Researcher: The target is the flagellar export protein FliJ from Simiduia.

Target sequence: MSMRLKRAELVIRLARRKEDQASSLLRQWRERVENQRQQLSELESYQGSFHSRPLGAQPIQSLITESAFLTQLSQVVDEQRQRLAQMEHQYQLYVGHWQTLHKRRQLLDEHRDRVALDENQRLDKQWDKLCDELSMAAFSAKK

Starting minibinder: MTPEEKLDVMQKAYKIALQLIGDQKEMIGEKPTGQLIAELESLQEHAKKMLAFIRQMEEIVAQ

Folding the sequences together gives this model.
């Protein structure tokens, strides 16, 4: 294997390592986003159950206490929604970073393929030259 | 919802509020900005209000 091909393969290995590291980070972050989304959905369901309840079923004191409860719950829901939006934005930035590394690795694969093709063509030409020389030697020997 | 069930839901919400605080501190440690610090202070203030509210709810449930 030529030094040129060895160098191309080394660069690909380094690029794959970086791509794999970015891919692992993406998977970890996706899991965090999904966990956060599930927690938010649970809080939203609690919030929704209070909004759909009949008003005439409670005394006034209970409605006042319930209003304070709902205010606190709703604030956590709002805070969690803001955090989730931030996390989703950061996830998209990690996707972009991975895409850049992926594209770079693909270009390096294409370069490695071209180098390999050039080397095979060079070896084929050397083989053809050797075959021509042997044929000429055999021809001369008959005479 | 019973008062006991409401207390349980608020305790779950409080745990999430503490989780948001922890996540914010982690973000500050990676890239501190004035905005991240101001948001941490807001989250901490709300968590303090929630704990006070939980204590009041515990008093009501105990009666």

Modeller: All structures and binding changes here are computed predictions, not laboratory measurements.

Researcher: What's the verdict on mutating the binder with V9->Y and M50->N?

Modeller: Unfavorable: much weaker predicted binding. In the parent, V9 on the first helix rests against target Y46, F69 and L73, and M50 on the second against target V76. The variant has no reliable pose. Crowding by tyrosine or the polarity of asparagine could be responsible.

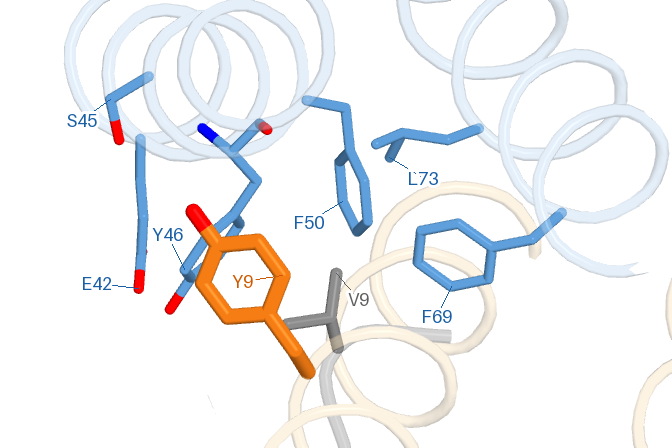
V9->Y overlaid on the parent's pose near target Y46, F69 and L73, with the old side chain gray, the new orange and target residues blue. Dashes in these pictures mark polar contacts in a single prediction; a bond that most other predictions lack is treated as absent in the text.

Researcher: Does L20->V help, hurt or do neither?

Modeller: It hurts badly in the prediction. L20, on the first helix, touches target E79, Q80 and R83, and its backbone hydrogen-bonds to that arginine. Valine keeps only packing against R83, probably because it is too short.

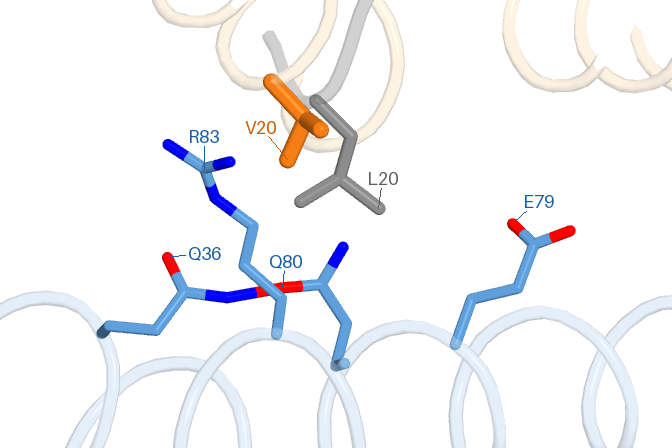
L20->V beside target E79, Q80 and R83.

Researcher: Should A13->W with I16->Y gain, lose or keep binding?

Modeller: It is expected to lose a great deal. A13 meets target V76, while I16, a turn along, lies against target Q39, L43, V76 and Q80. No dependable pose emerges, perhaps because two large rings cannot fit there.

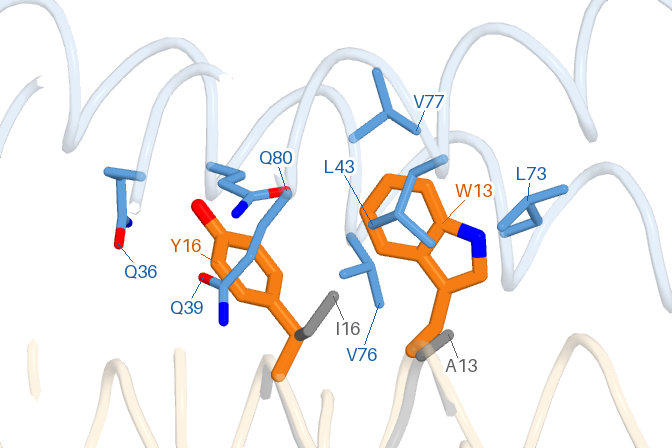
A13->W and I16->Y overlaid on the parent's pose near target L43, V76 and Q80.

Researcher: Suppose I say that I16->M binds about as well as the parent.

Modeller: False; it is predicted to bind worse. Methionine retains target Q39 and L43 but loses V76 and Q80, and binder L20 loses its backbone hydrogen bond. Isoleucine's branched shape seems to fill this spot better.

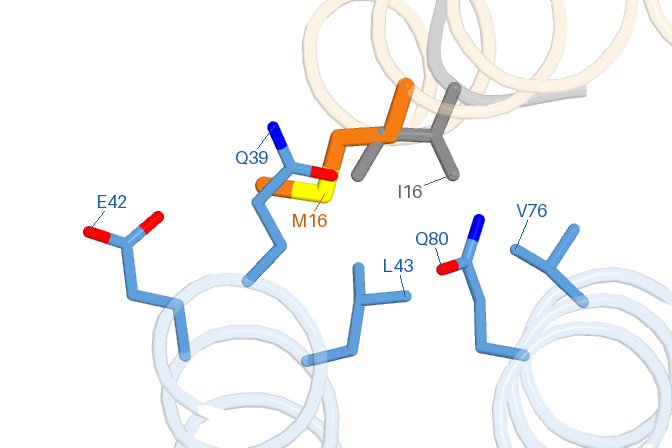
I16->M among target Q39, L43, V76 and Q80.

Researcher: What's the verdict on Q19->E with M50->A?

Modeller: Unfavorable, with far weaker modelled binding. In the parent, Q19 hydrogen-bonds to target Q39 and M50 covers target V76. Glutamate cannot donate a hydrogen bond and alanine has little reach, but without a trustworthy pose neither can be singled out.

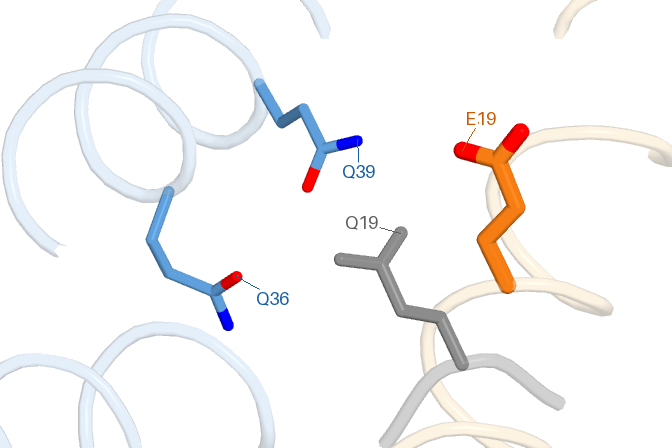
Q19->E overlaid on the parent's pose near target Q36 and Q39.

Researcher: How do you rate M10->L with I16->L?

Modeller: The pair is predicted to hurt greatly. M10 spans target F69, Q72 and L73, whereas leucine reaches only F69. L16 loses target V76, and binder M57 slips off target F69. Both positions stay hydrophobic, so shape probably matters.

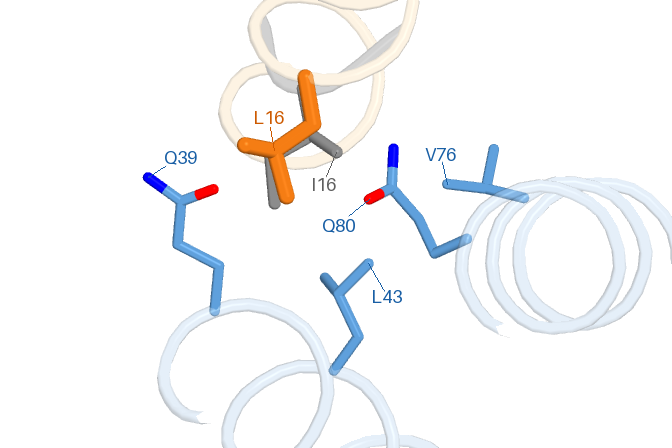
I16->L among target Q39, L43, V76 and Q80.

Researcher: What is expected of K12->Y with L43->M?

Modeller: A large loss of binding. K12 on the first helix hydrogen-bonds to target Y46, and binder L43 on the second leans on target E79. The variant settles into no convincing pose, leaving the cause open.

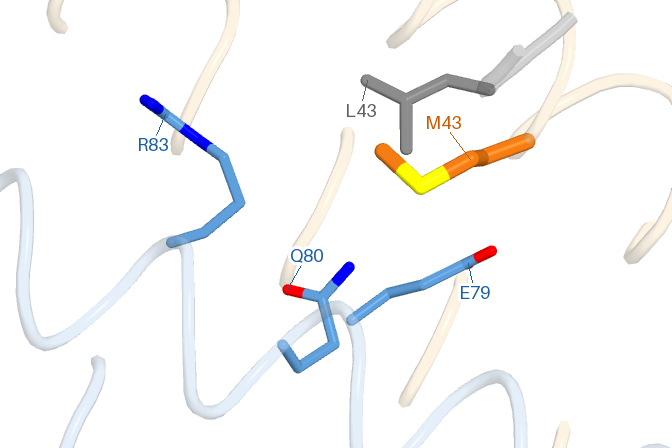
L43->M near target E79, Q80 and R83.

Researcher: True or false: E26->V and the parent bind about equally.

Modeller: False; computed binding is weaker. E26, late in the first helix, forms a salt bridge with target R32, while valine makes no lasting contact. The lost bridge may contribute, as may valine's poor fit in helices.

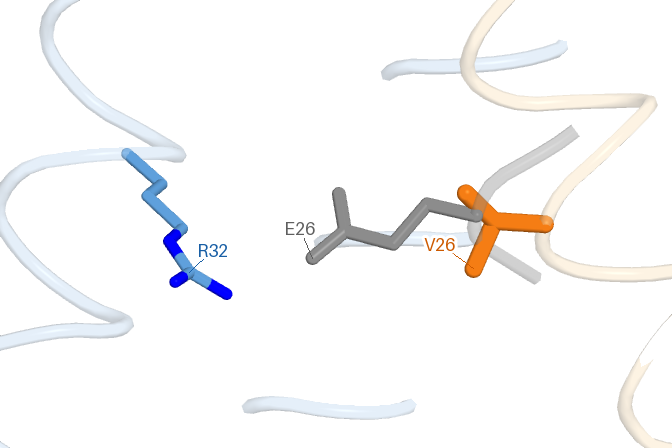
E26->V near target R32.

Researcher: And the verdict on K12->E with L20->Y?

Modeller: Unfavorable: predicted binding falls sharply. This reverses the charge beside target Y46 and puts a bulky ring where leucine meets target E79, Q80 and R83. Either might disrupt the fit, and there is no credible pose to examine.

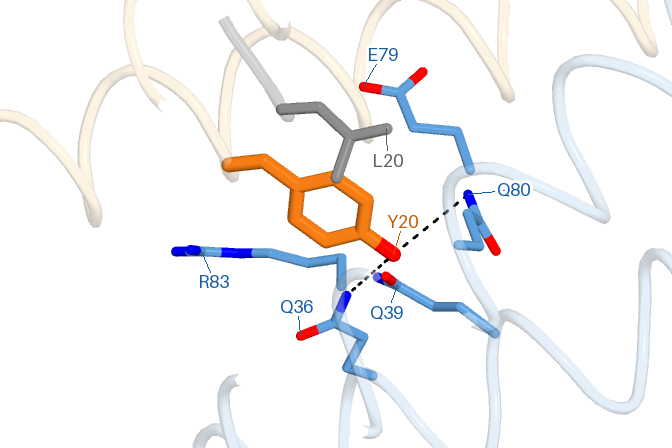
L20->Y near target E79, Q80 and R83.

Researcher: Is E26->A with L43->M helpful, harmful or neutral?

Modeller: Neutral in the prediction, so the parent stays. Alanine gives up the bridge to target R32, and methionine only grazes target E79. The bridge therefore looks dispensable, and its loss alone is unlikely to explain the valine result. L43->M also seems tolerable, which casts suspicion on K12->Y earlier.

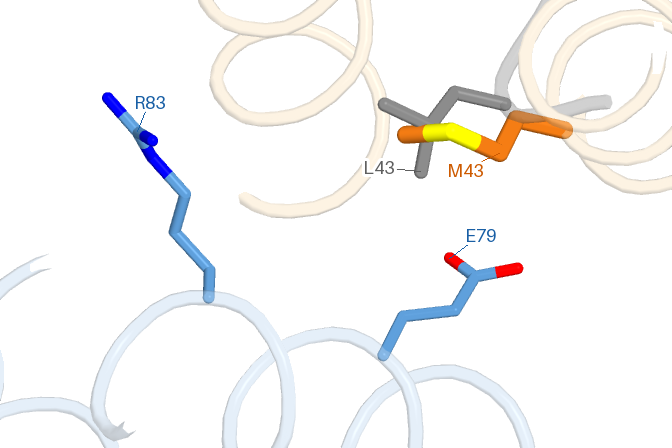
L43->M near target E79 and R83.

Researcher: Would M1->G gain, lose or keep binding?

Modeller: It is likely to lose much of it. M1, in the binder's opening loop, lies against target F50. Glycine has no side chain to cover that ring, and the pose becomes uncertain, suggesting that this terminal contact helps anchor the binder.

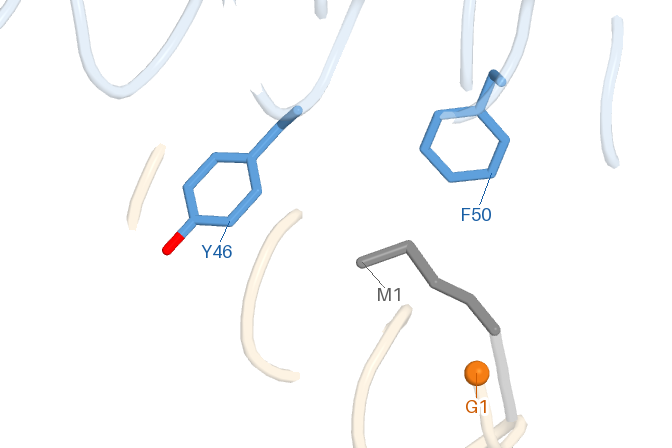
M1->G overlaid on the parent's pose near target Y46 and F50.

Researcher: My claim is that E26->W binds about like the parent.

Modeller: True, as modelled, and the parent is kept. Tryptophan trades the salt bridge for packing against target L25, Q28, W29 and R32. Meanwhile binder K12 loses its hydrogen bond to target Y46, and binder D23 its bridge to target R83. Gains and losses may cancel.

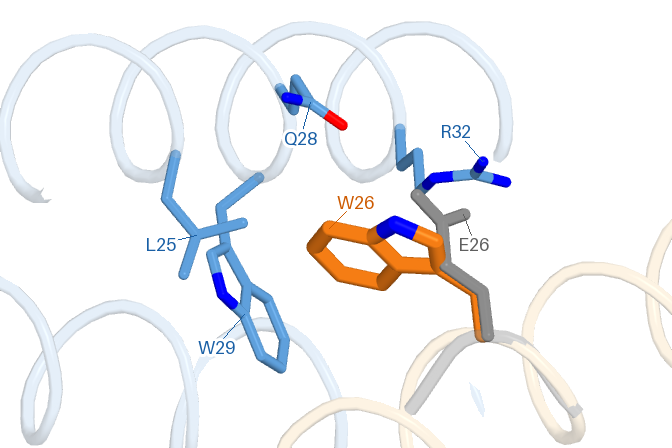
E26->W by target L25, Q28, W29 and R32, with the parent overlaid on the new pose.

Researcher: What's the verdict on L43->E?

Modeller: Unfavorable: far weaker binding is predicted. Instead of resting on target E79, the new residue forms a salt bridge with target R83, while binder D23 and L20 lose their polar bonds to that arginine. Glutamate may simply displace existing partners, while adding negative charge near E79.

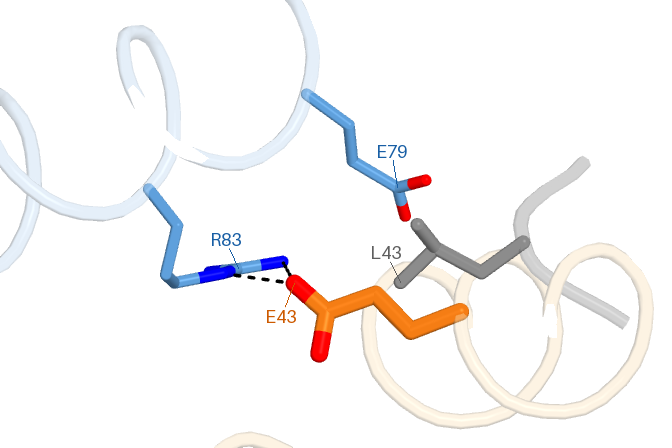
L43->E beside target E79 and R83.

Researcher: How does M50->Y rate?

Modeller: It helps in the prediction, and this step gives a new parent. Tyrosine preserves methionine's contact with target V76 and adds hydrogen bonds to target E79 and Q80. A ring tipped with a hydroxyl plausibly suits a hydrophobic patch with a polar rim. Binder Q19 also gains a hydrogen bond to target N35.

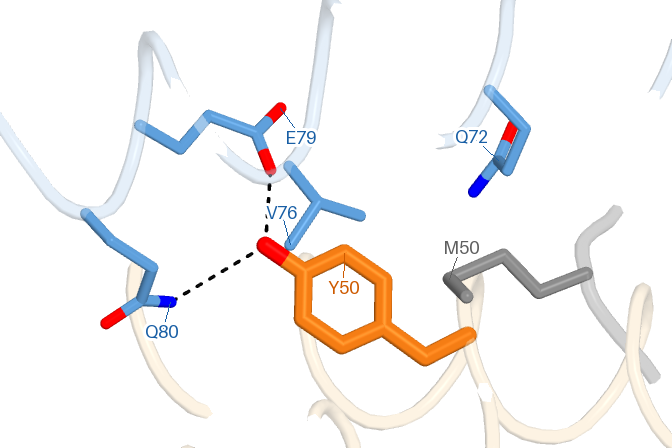
M50->Y among target Q72, V76, E79 and Q80.

Researcher: On that parent, should F53->L gain, lose or keep binding?

Modeller: A heavy loss is expected. F53, on the second helix, covers target A68, F69 and Q72, but leucine touches only Q72. In this pose the smaller side chain apparently cannot reach the hydrophobic patch.

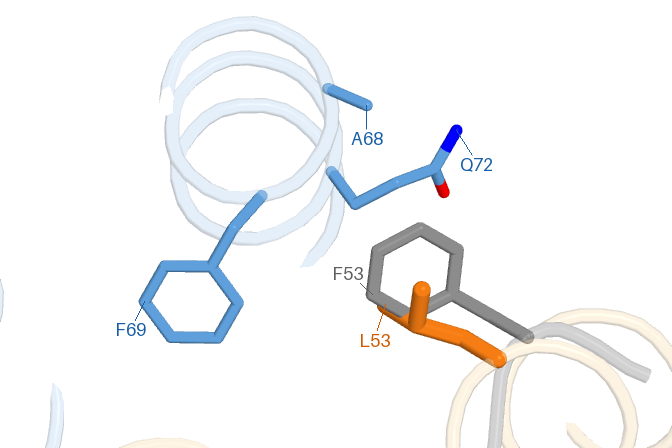
F53->L near target A68, F69 and Q72.

Researcher: True or false: D23->S with E30->P binds about as well as the parent.

Modeller: False; it is predicted to bind worse. In this parent D23 forms a salt bridge with target R32, which serine merely touches. Neither residue at position 30 has a steady target contact, though proline could disturb the first helix's end. Their effects cannot be separated.

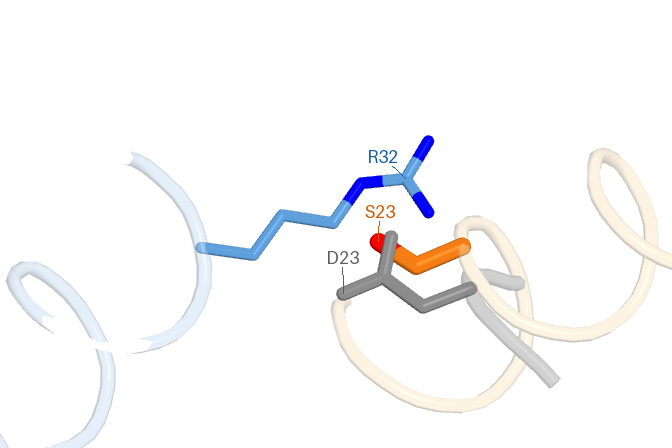
D23->S beside target R32.

Researcher: What's the verdict on D23->N with F53->L?

Modeller: Favorable: predicted binding is stronger, and both mutations are kept. The pose shifts. N23 leaves target R32 and hydrogen-bonds to target Q36 and Q39, while L53 now lies against target T65, A68 and F69. Since F53->L alone does poorly, asparagine seems to permit a placement that suits leucine. D23->N is never tried alone.

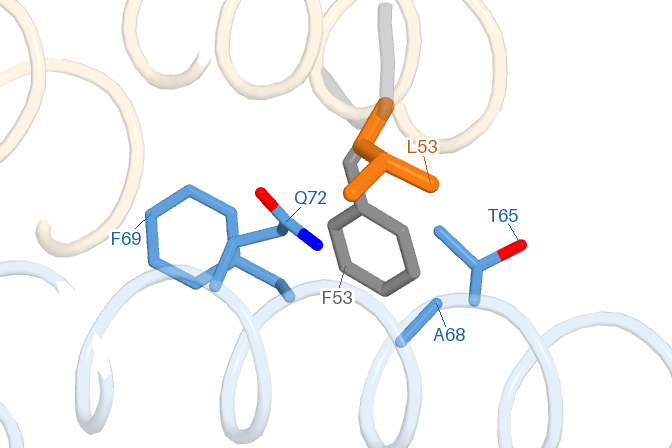
F53->L by target T65, A68, F69 and Q72, with the parent overlaid on the new pose.

Researcher: Which design is best overall?

Modeller: The one carrying D23->N, M50->Y and F53->L. Its interface is confidently modelled, and its predicted binding is far better than the start's.

Final sequence: MTPEEKLDVMQKAYKIALQLIGNQKEMIGEKPTGQLIAELESLQEHAKKYLALIRQMEEIVAQ

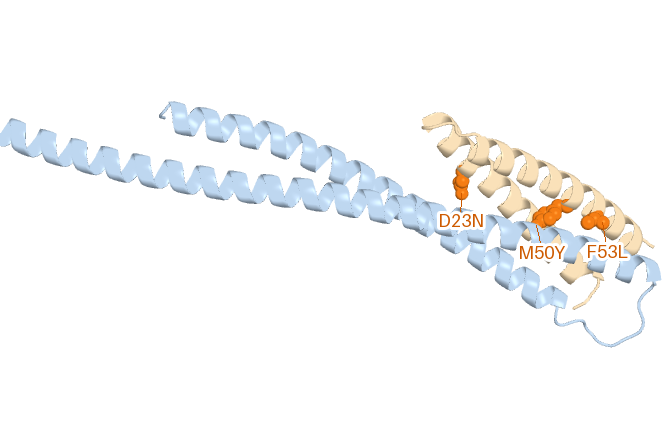
The final complex, with the target pale blue, the binder pale orange and side chains changed from the start as orange spheres.

Researcher: What does this target want from a binder?

Modeller: The predictions favor well-fitted hydrophobic side chains along its helices: binder M1, V9 and M10 around target F50, I16 against target L43 and Y46, and L20 by target Q36, Q39 and Q80. On the second helix they favor tyrosine at 50, which in the final pose trades its hydrogen bonds for packing against target F69, Q72, L73 and V76.

They also favor polar partners around this core, with binder Q19 and N23 at target Q39, and leucine at 53 when N23 accompanies it. Position 26 is more forgiving, accepting tryptophan or, alongside M43, alanine, though not valine.

They disfavor glycine at 1, methionine at 16, valine at 20, glutamate at binder position 43 and, less certainly because those mutations come in pairs, large rings at 9, 13, 16 and 20.